# Substitutions in a minibinder against a bacterial DUF4291 protein

The target is a bacterial DUF4291 domain-containing protein.

Target sequence: MNDQGKLRIDTASYSEQVLRWPESGRHILAQHDDDTILVYQAYRPAIGLFAAQHGYFGGDFKYTRMSWIKPNFLWMMYRSDWGRSEGQEVILAIRLRRTFFDSLLQQTVPSSFTSALYSDHDEWKAAVGRSNVRLQWDPDHTPTGHKCERRAIQLGLRGETLEAYGKHEALEIINVSDFVAEQREHIGSWKSGTLVTPAERVYVPADCNIADHLGLNVQS

Starting minibinder sequence: MSEFYRRGLPSEQTDDLYEILFSGGSSEDVLAVLRENADGSDREAAVLGRNVARFYGRIIEDYDEEYVEAAREFRRVAEDFAEKYERRYLR

The two are predicted to dock like this:
Amino acid sequence: MNDQGKLRIDTASYSEQVLRWPESGRHILAQHDDDTILVYQAYRPAIGLFAAQHGYFGGDFKYTRMSWIKPNFLWMMYRSDWGRSEGQEVILAIRLRRTFFDSLLQQTVPSSFTSALYSDHDEWKAAVGRSNVRLQWDPDHTPTGHKCERRAIQLGLRGETLEAYGKHEALEIINVSDFVAEQREHIGSWKSGTLVTPAERVYVPADCNIADHLGLNVQS
Amino acid sequence: MSEFYRRGLPSEQTDDLYEILFSGGSSEDVLAVLRENADGSDREAAVLGRNVARFYGRIIEDYDEEYVEAAREFRRVAEDFAEKYERRYLR
């Protein structure tokens, strides 16, 4: 079906989806299939519209600064106030190859020291200095902005990894701003089933060593 | 809450503010972000300071204690920056 207004992401009722999600712990909630995964970013129009139009990041986008990506839609909504925040009005869904996304996960250095990964603080600081991918686990939030016990991932990309991401690795860049604007009118009525969000489920990396590196919890 | 505080920050700025916090940066790094981006009117500089303070305020409210002390300091720095510019245009 050639429907030019068709949203190119799968969606589902939030009130139904949330019942299937883990209540706590470190989990990557994302829309994915065998080959691809979605991540989100929000930008001002000059950057966001360029990316959606061209299928890559350019124009006013700067590769000399770390850029953060989020696979979880609601985390992007909390960060951007559902696209209301000035400078984050354009919400982008970026489709990546799962093999590339897993390579990002494999490269991560966490935002704080952990003896699970590093023998001492100096070793961790050295890894931070060499890293092109930073890992942060943030609180996840409900559509209305209440803090969850579940953690949401974000990845900070820089250097050659950011260049690969922004210039070559995006399979498509989708402007979902109109969808966001439509759905934010239903935040307060989500319990009645009217709020629709991207269909998301727990993402498990293909290599279990990646899951161990991230400290992913078992889905409960 | 005033509509003024709903304006937010561009992702370029929030990405820098995250990096400062998560890499053990200092208040001088936050001031550098503020100064680089405060090249408009005094009112615009004050708004920037308030938005950066709000950004770190969310960190204080939402995050585990390991970031909270630094985020409190950065919020205070941004508040002081905003107050400086507010005094200039409110006269």
């Amino acid at each position: 079906m050639n429907d030019q207004g068709k949203l190119r992401i799968d969606t589902a009722s939030y009130s139904e989806q949330v019942l299937r999600w883990p209540e706590s712990g470190r989990h990557i909630l994302a829309q994915h299939d065998d080959d691809t995964i979605l991540v989100y970013q929000a930008y001002r129009p000059a950057i966001g519209l360029f990316a959606a139009q061209h299928g890559y990041f350019g124009g006013d986008f700067k590769y000399t600064r770390m850029s953060w990506i989020k696979p979880n839609f609601l985390w992007m909504m909390y960060r951007s106030d559902w696209g209301r925040s000035e400078g984050q009005e354009v919400i982008l869904a970026i489709r990546l190859r799962r093999t590339f996304f897993d390579s990002l996960l494999q490269q991560t250095v966490p935002s704080s020291f952990t003896s699970a990964l590093y023998s001492d603080h100096d070793e961790w600081k050295a890894a931070v200095g060499r890293s092109n991918v930073r890992l942060q686990w943030d609180p996840d939030h409900t559509p209305t902005g209440h803090k969850c016990e579940r953690r949401a991932i974000q990845l900070g990309l820089r250097g050659e990894t950011l260049e690969a991401y922004g210039k070559h690795e995006a399979l498509e860049i989708i402007n979902v701003s109109d969808f966001v604007a439509e759905q934010r009118e239903h935040i307060g009525s989500w319990k009645s089933g009217t709020l629709v969000t991207p269909a998301e489920r727990v993402y498990v990396p293909a290599d279990c060593n990646i899951a161990d590196h991230l400290g992913l919890n078992v889905q409960s | 809450m005033s509509e003024f505080y709903r304006r937010g920050l561009p992702s370029e700025q929030t990405d820098d503010l995250y990096e400062i916090l998560f890499s053990g940066g200092s208040s001088e790094d936050v001031l550098a972000v503020l100064r680089e981006n405060a090249d408009g009117s005094d009112r615009e500089a004050a708004v920037l300071g308030r938005n950066v303070a709000r950004f770190y305020g969310r960190i204080i409210e939402d995050y585990d204690e390991e970031y909270v002390e630094a985020a409190r300091e950065f919020r205070r720095v941004a508040e002081d920056f905003a107050e400086k510019y507010e005094r200039r245009y409110l006269r």

All structures and binding effects described here come from computational prediction, not from experimental measurement.

## The first helix and the binder loops

The first variant carries G24→D in the loop after the binder's first helix, where the glycine has no persistent target contact. The substitution is predicted to boost binding and enters the parent sequence, the best design so far. D24 hydrogen-bonds to target H121 and rests against W124 and K125. An acid probably suits this patch because it can accept a hydrogen bond while lying near a lysine.

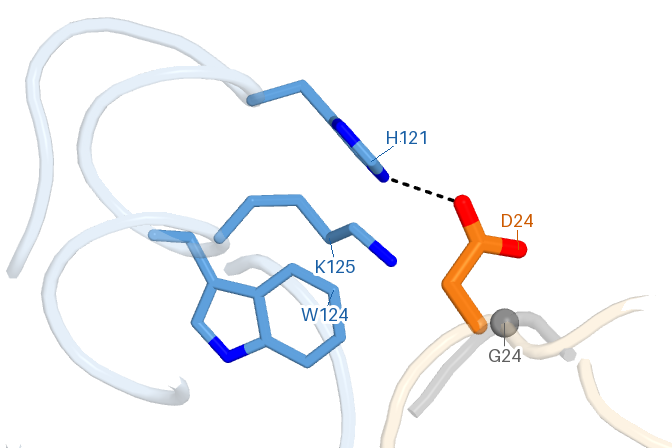
G24→D beside target H121, W124 and K125, with the old side chain in gray, the new one in orange and target residues in blue. These views use one predicted model apiece and draw its polar contacts as dashes; the text counts only contacts that most of the models share.

D15→A/E66→R replaces a first-helix aspartate that contacts target W68, partly through a backbone hydrogen bond, and a loop glutamate that hydrogen-bonds to target S112. The pair is predicted to be severely damaging and is discarded. No reliable binding arrangement emerges, so the smaller side chain at 15 and the charge reversal at 66 are both possible causes.

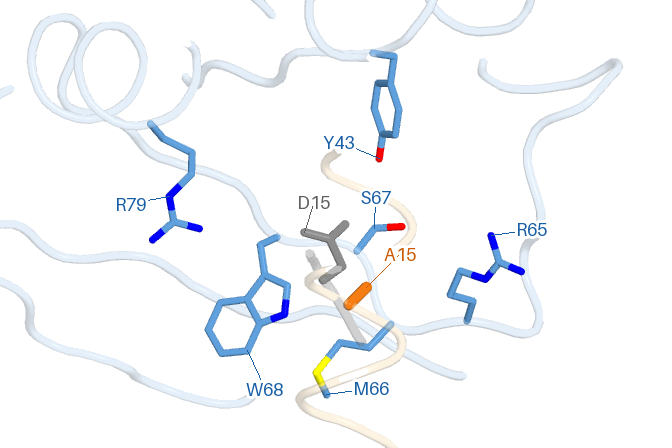
D15→A near target Y43, R65, M66, S67, W68 and R79.

D64→N neutralizes a binder loop residue that forms a salt bridge with target R151. This is predicted to diminish binding, and D64 stays. The asparagine finds no lasting partner, and binder D62 loses a hydrogen bond to target H141. Since the two side chains have nearly the same shape, the missing negative charge is the likely explanation.

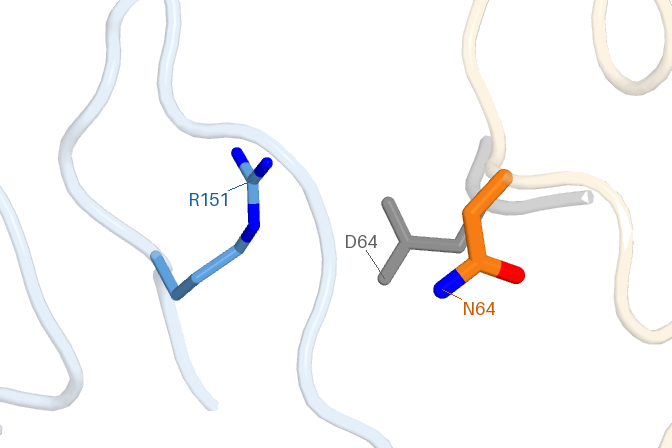
D64→N next to target R151.

P10→H/D15→F alters a loop proline that grazes target E86 and G87, along with the aspartate at target W68. The combination is predicted to be tolerated, with no clear gain, and is not adopted. H10 meets target R44 and G87, while F15 lies across Y43, R65, S67 and W68. Binder E19 and S23 lose contacts, which may offset the added packing.

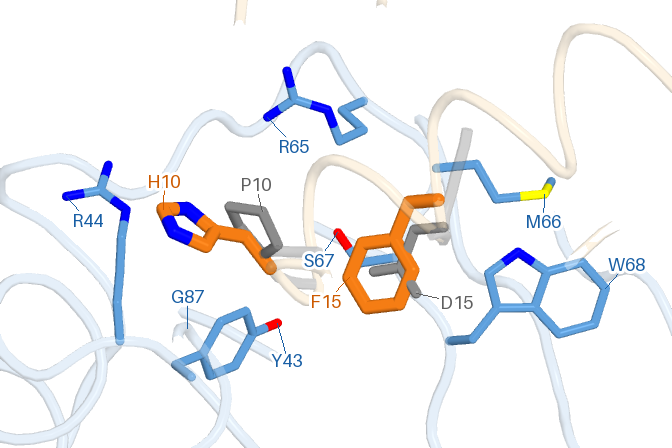
P10→H/D15→F among target Y43, R44, R65, S67, W68 and G87.

E19→F places an aromatic ring in the first helix, where the glutamate leans against target M66. The variant is predicted to be damaging and is set aside. F19 keeps that contact and adds one with target R158, so lost packing does not explain the result. An acid may simply be a better neighbor for the arginine.

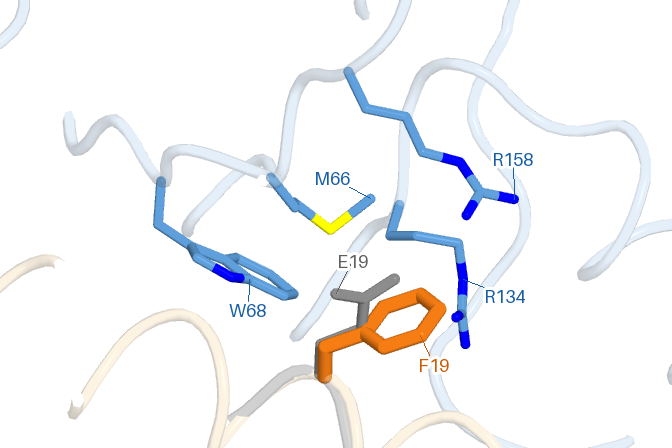
E19→F near target M66, W68, R134 and R158.

F22→D changes a residue near the end of the first helix whose ring sits against target W68, S111 and Q136, and which makes a backbone hydrogen bond with target R134. It is predicted to diminish binding sharply, and F22 is retained. The complex can no longer be modelled with confidence. Aspartate probably fails to fill the ring's space and puts a charge where shedding water is costly.

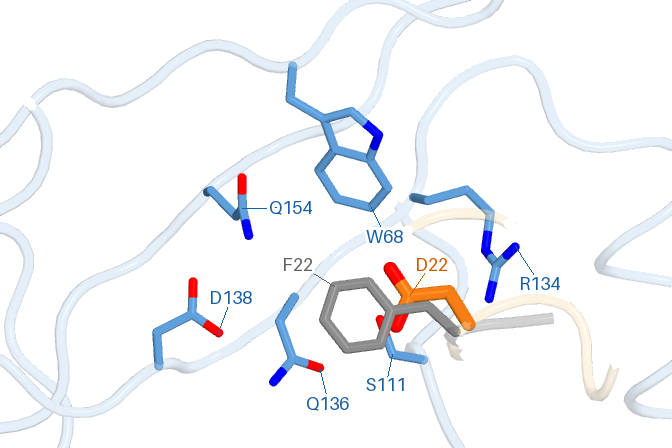
F22→D laid onto the earlier design's pose, with target W68, S111, R134, Q136, D138 and Q154.

G8→Y/S11→W enlarges two small binder residues. G8, in a loop, only brushes target E86, whereas S11, in the first helix, hydrogen-bonds to the backbone of target A42 and touches Y43. The variant is predicted to be highly damaging and is dropped. Its placement on the target is uncertain. Crowding, loss of the serine hydroxyl or loss of glycine's flexibility could each contribute.

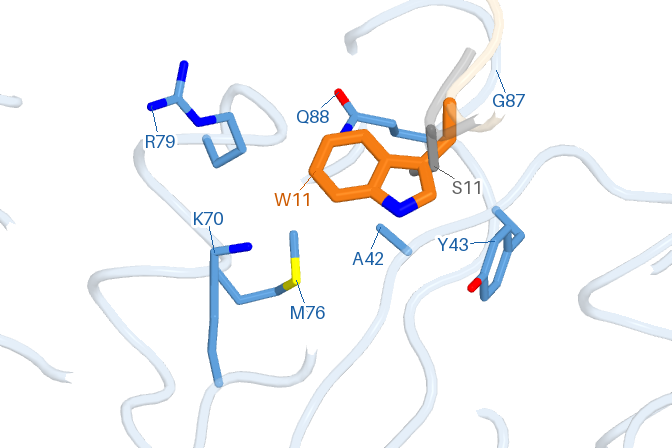
S11→W near target A42, Y43, K70, M76, R79, G87 and Q88.

D15→M/F22→T replaces two binder residues that contact target W68, the second of which also reaches S111, R134 and Q136. This is predicted to diminish binding greatly, leaving the parent sequence unchanged. No dependable pose is obtained. Removal of the ring is a plausible cause given F22→D, although the methionine's effect cannot be separated.

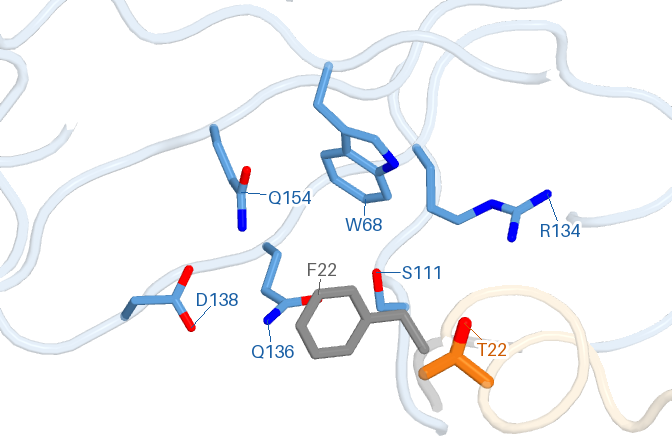
F22→T among target W68, S111, R134, Q136, D138 and Q154.

## The faces around target H121 and R79

D24→R reverses the charge of the binder residue that hydrogen-bonds to target H121 and touches W124 and K125. The reversal is predicted to be strongly damaging, so D24 remains. The arginine only skims target S111 and W124, and binder D15, Y18 and E19 also lose contacts. A long cation probably fits poorly beside target K125 and may unsettle the adjoining helix.

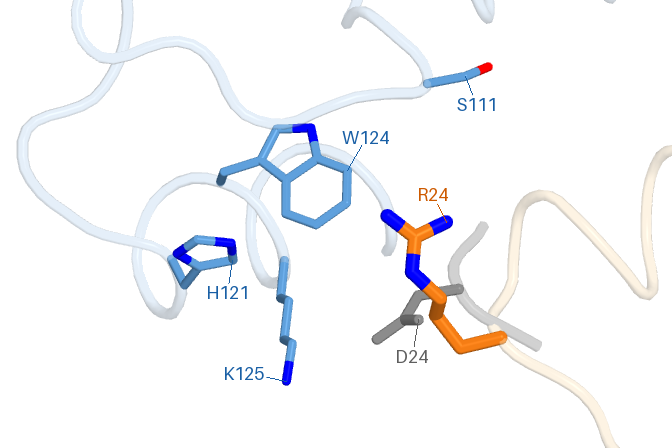
D24→R beside target S111, H121, W124 and K125.

T14→E modifies a first-helix threonine that hydrogen-bonds to target R79. The substitution is predicted to be advantageous and joins G24→D in the parent sequence. E14 forms a salt bridge with R79 and a hydrogen bond with target Q88. Binder S11 gains a backbone hydrogen bond with R79, while binder D15 loses one with W68. The glutamate's charge and reach likely allow it to engage two partners.

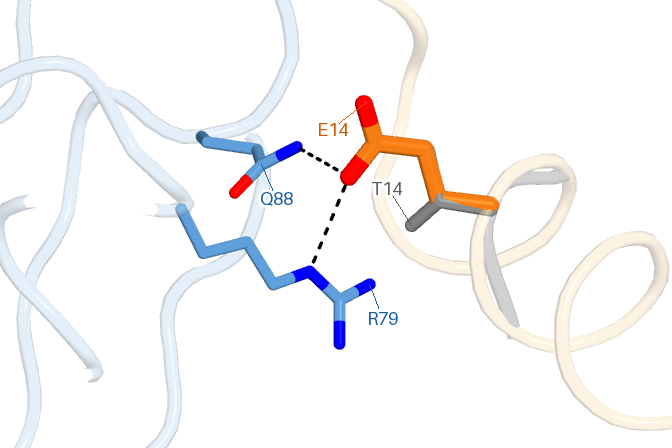
T14→E with target R79 and Q88.

E14→K/E19→R makes two first-helix acids basic, one bonded to target R79 and Q88 and the other resting on target M66. Together they are predicted to diminish binding drastically, and neither is kept. The model gives no trustworthy complex. Repulsion from target R79 and R158 is a reasonable inference, though the share of each substitution is unknown.

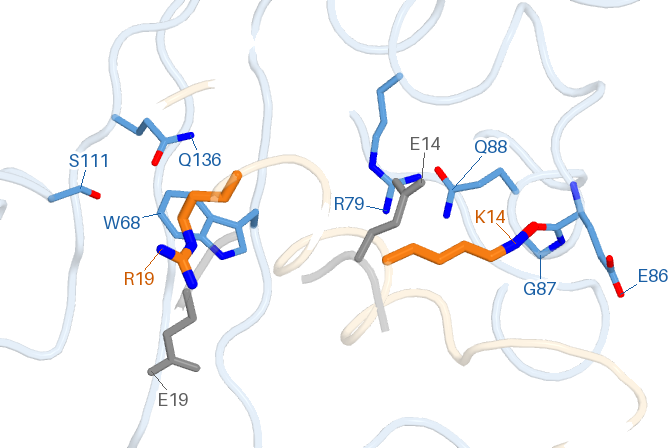
E14→K/E19→R shown with target W68, R79, E86, G87, Q88, S111 and Q136.

## The site at target W68 and the surrounding loops

F22→Y adds a hydroxyl to the binder ring that sits against target W68, S111 and Q136. It is predicted to be damaging and is not carried forward. Y22 preserves the old contacts and adds a hydrogen bond to target D138, but binder Y67 loses its hydrogen bond to S111. The new bond may not repay the cost of burying a hydroxyl and disturbing a neighbor.

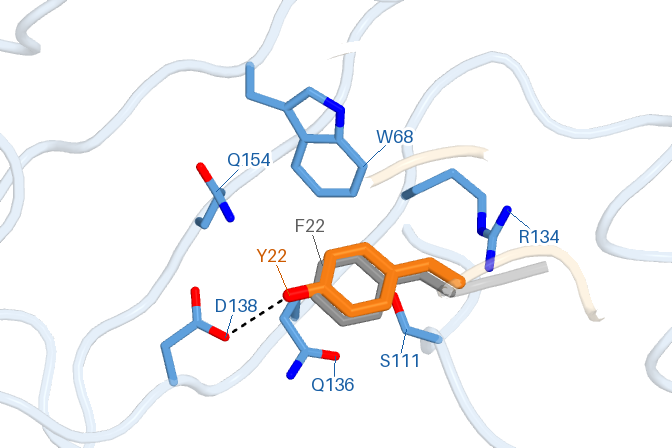
F22→Y among target W68, S111, R134, Q136, D138 and Q154.

L9→M exchanges hydrophobic side chains at a binder loop position that makes a backbone hydrogen bond with target Q88. The exchange is predicted to be tolerated, leaving binding about level, and L9 stays. M9 keeps the bond and adds a backbone-to-backbone one with target E86. Contact here appears to depend on the main chain, which may explain the indifference.

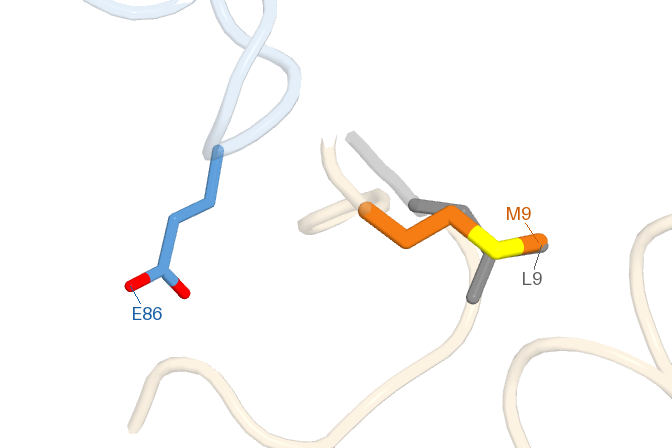
L9→M next to target E86.

S23→N lengthens a first-helix residue that hydrogen-bonds to target R134 and makes a backbone hydrogen bond with target K125. The variant is predicted to diminish binding and is discarded. N23 still reaches R134, but the K125 bond disappears, as does the bond from binder D24 to target H121. The larger amide probably displaces the end of the helix.

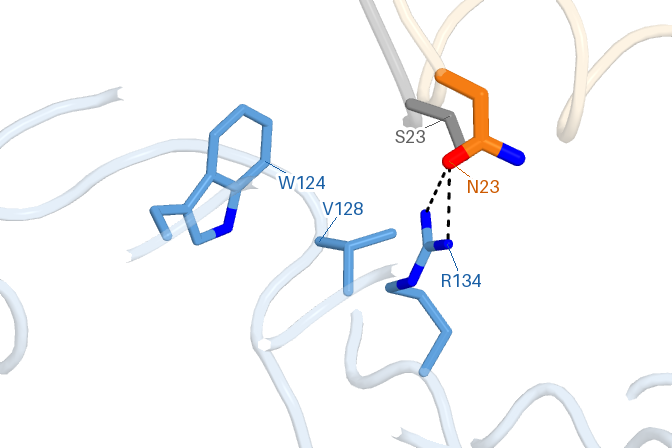
S23→N near target W124, V128 and R134.

E66→V removes the binder loop carboxylate that hydrogen-bonds to target S112. This is predicted to be damaging, and E66 is retained. The valine touches S112 but has no side-chain group to bond with it. Extra packing of binder Y67 against target S111 and Q136 apparently does not make up for the lost polar contact.

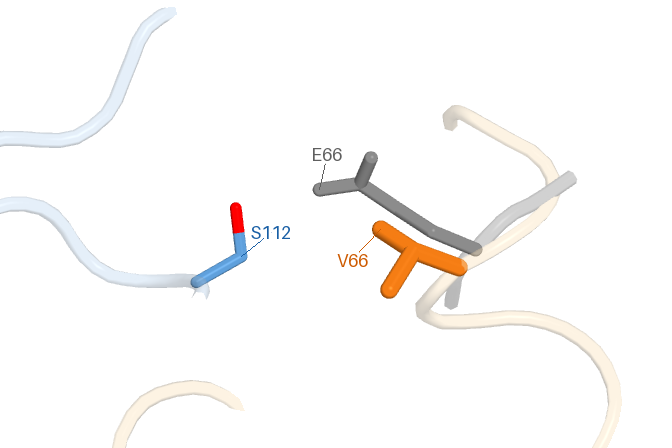
E66→V beside target S112.

F22→D recurs, now in the parent sequence containing E14, where the ring still lies against target W68, S111 and Q136. It is again predicted to be severely damaging and is dropped. As before, the binder has no well-defined placement, suggesting that the salt bridge at target R79 cannot compensate for losing the ring.

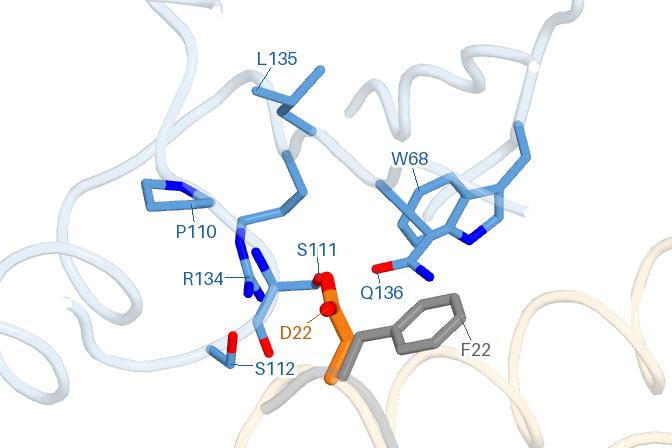
F22→D laid onto the earlier design's pose, with target W68, P110, S111, S112, R134, L135 and Q136.

Y18→H/F22→Q alters two first-helix aromatics, Y18 resting on target W68 and R79, and F22 on W68, S111 and Q136. The pair is predicted to diminish binding substantially and is not adopted. H18 keeps only the W68 contact, while Q22 leaves W68 and hydrogen-bonds to target S111, R134 and Q136. Polar bonds seem a poor replacement for aromatic packing here, although neither substitution is isolated.

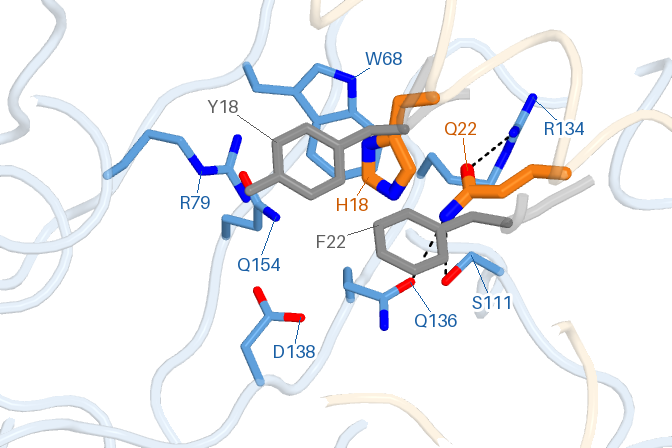
Y18→H/F22→Q with target W68, R79, S111, R134, Q136, D138 and Q154.

D24→E/Y67→H changes two binder loop residues. D24 hydrogen-bonds to target H121 and contacts W124 and K125, and Y67 hydrogen-bonds to target S111 and Q136. The combination is predicted to be advantageous and becomes the parent sequence. E24 keeps the H121 and W124 contacts, though not the K125 backbone bond. H67 lies against S111 and hydrogen-bonds to both S111 and S112, while binder Y63 takes over the bond to Q136. The smaller ring may suit the two serines, but the gain cannot be assigned to either substitution.

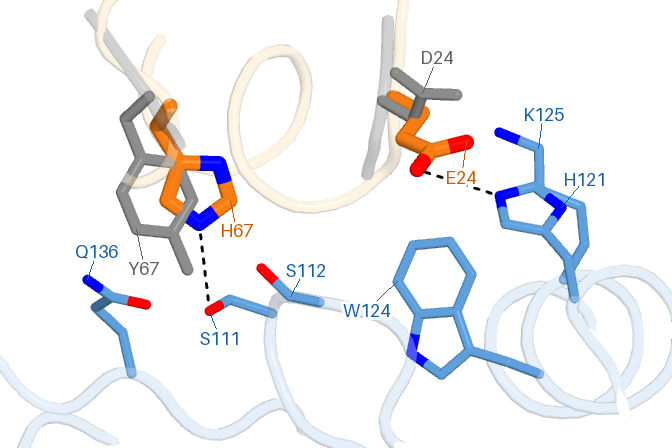
D24→E/Y67→H among target S111, S112, H121, W124, K125 and Q136.

## The interface as a whole

The best design overall carries T14→E/G24→E/Y67→H relative to the start. It is predicted to bind much better than the starting minibinder, and its interface is modelled with confidence.

Final sequence: MSEFYRRGLPSEQEDDLYEILFSEGSSEDVLAVLRENADGSDREAAVLGRNVARFYGRIIEDYDEEHVEAAREFRRVAEDFAEKYERRYLR

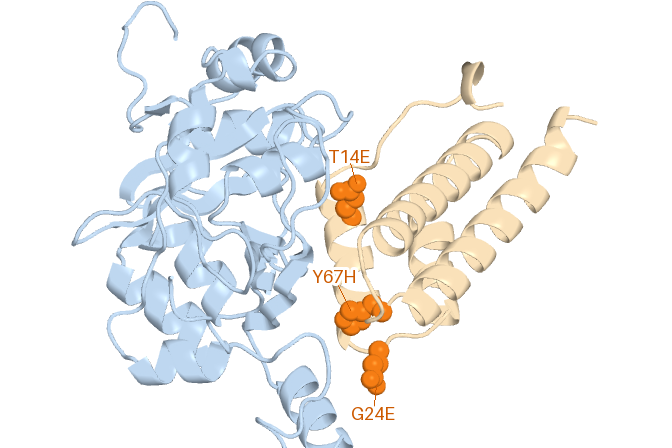
The whole final complex, with the target in pale blue, the binder in pale orange and side chains that differ from the start as orange spheres.

The predictions favor an aromatic center on the binder's first helix, with F22 and Y18 against target W68. Position 22 appears especially selective: every variant lacking its ring fares far worse, and even tyrosine is unfavorable.

Around this center, the predictions favor acids facing the target's basic and polar residues. Single substitutions support glutamate at binder position 14 for target R79 and Q88, an acid at 24 for H121, aspartate at 64 for R151 or, in the final model, K147, and glutamate at 19 near R158. Binder E12 and D16 pair with target R44 and R65 but are never varied.

Compact polar side chains complete the preferred pattern: serine at binder position 23 and, less certainly, serine at 11 and histidine at 67. Binder E66 supplies a hydrogen bond to target S112. Position 9 accepts methionine, and position 15 accepts phenylalanine, at least alongside H10.

The predictions argue against removing the ring at binder position 22, neutralizing 64, placing the tested hydrophobic residues at 19 or 66, or putting arginine at 24. Paired substitutions also caution against positive charge at 14, 19 and 66, and against bulk at 8 and 11. Added contacts alone do not ensure better predicted binding, particularly when neighboring residues lose theirs.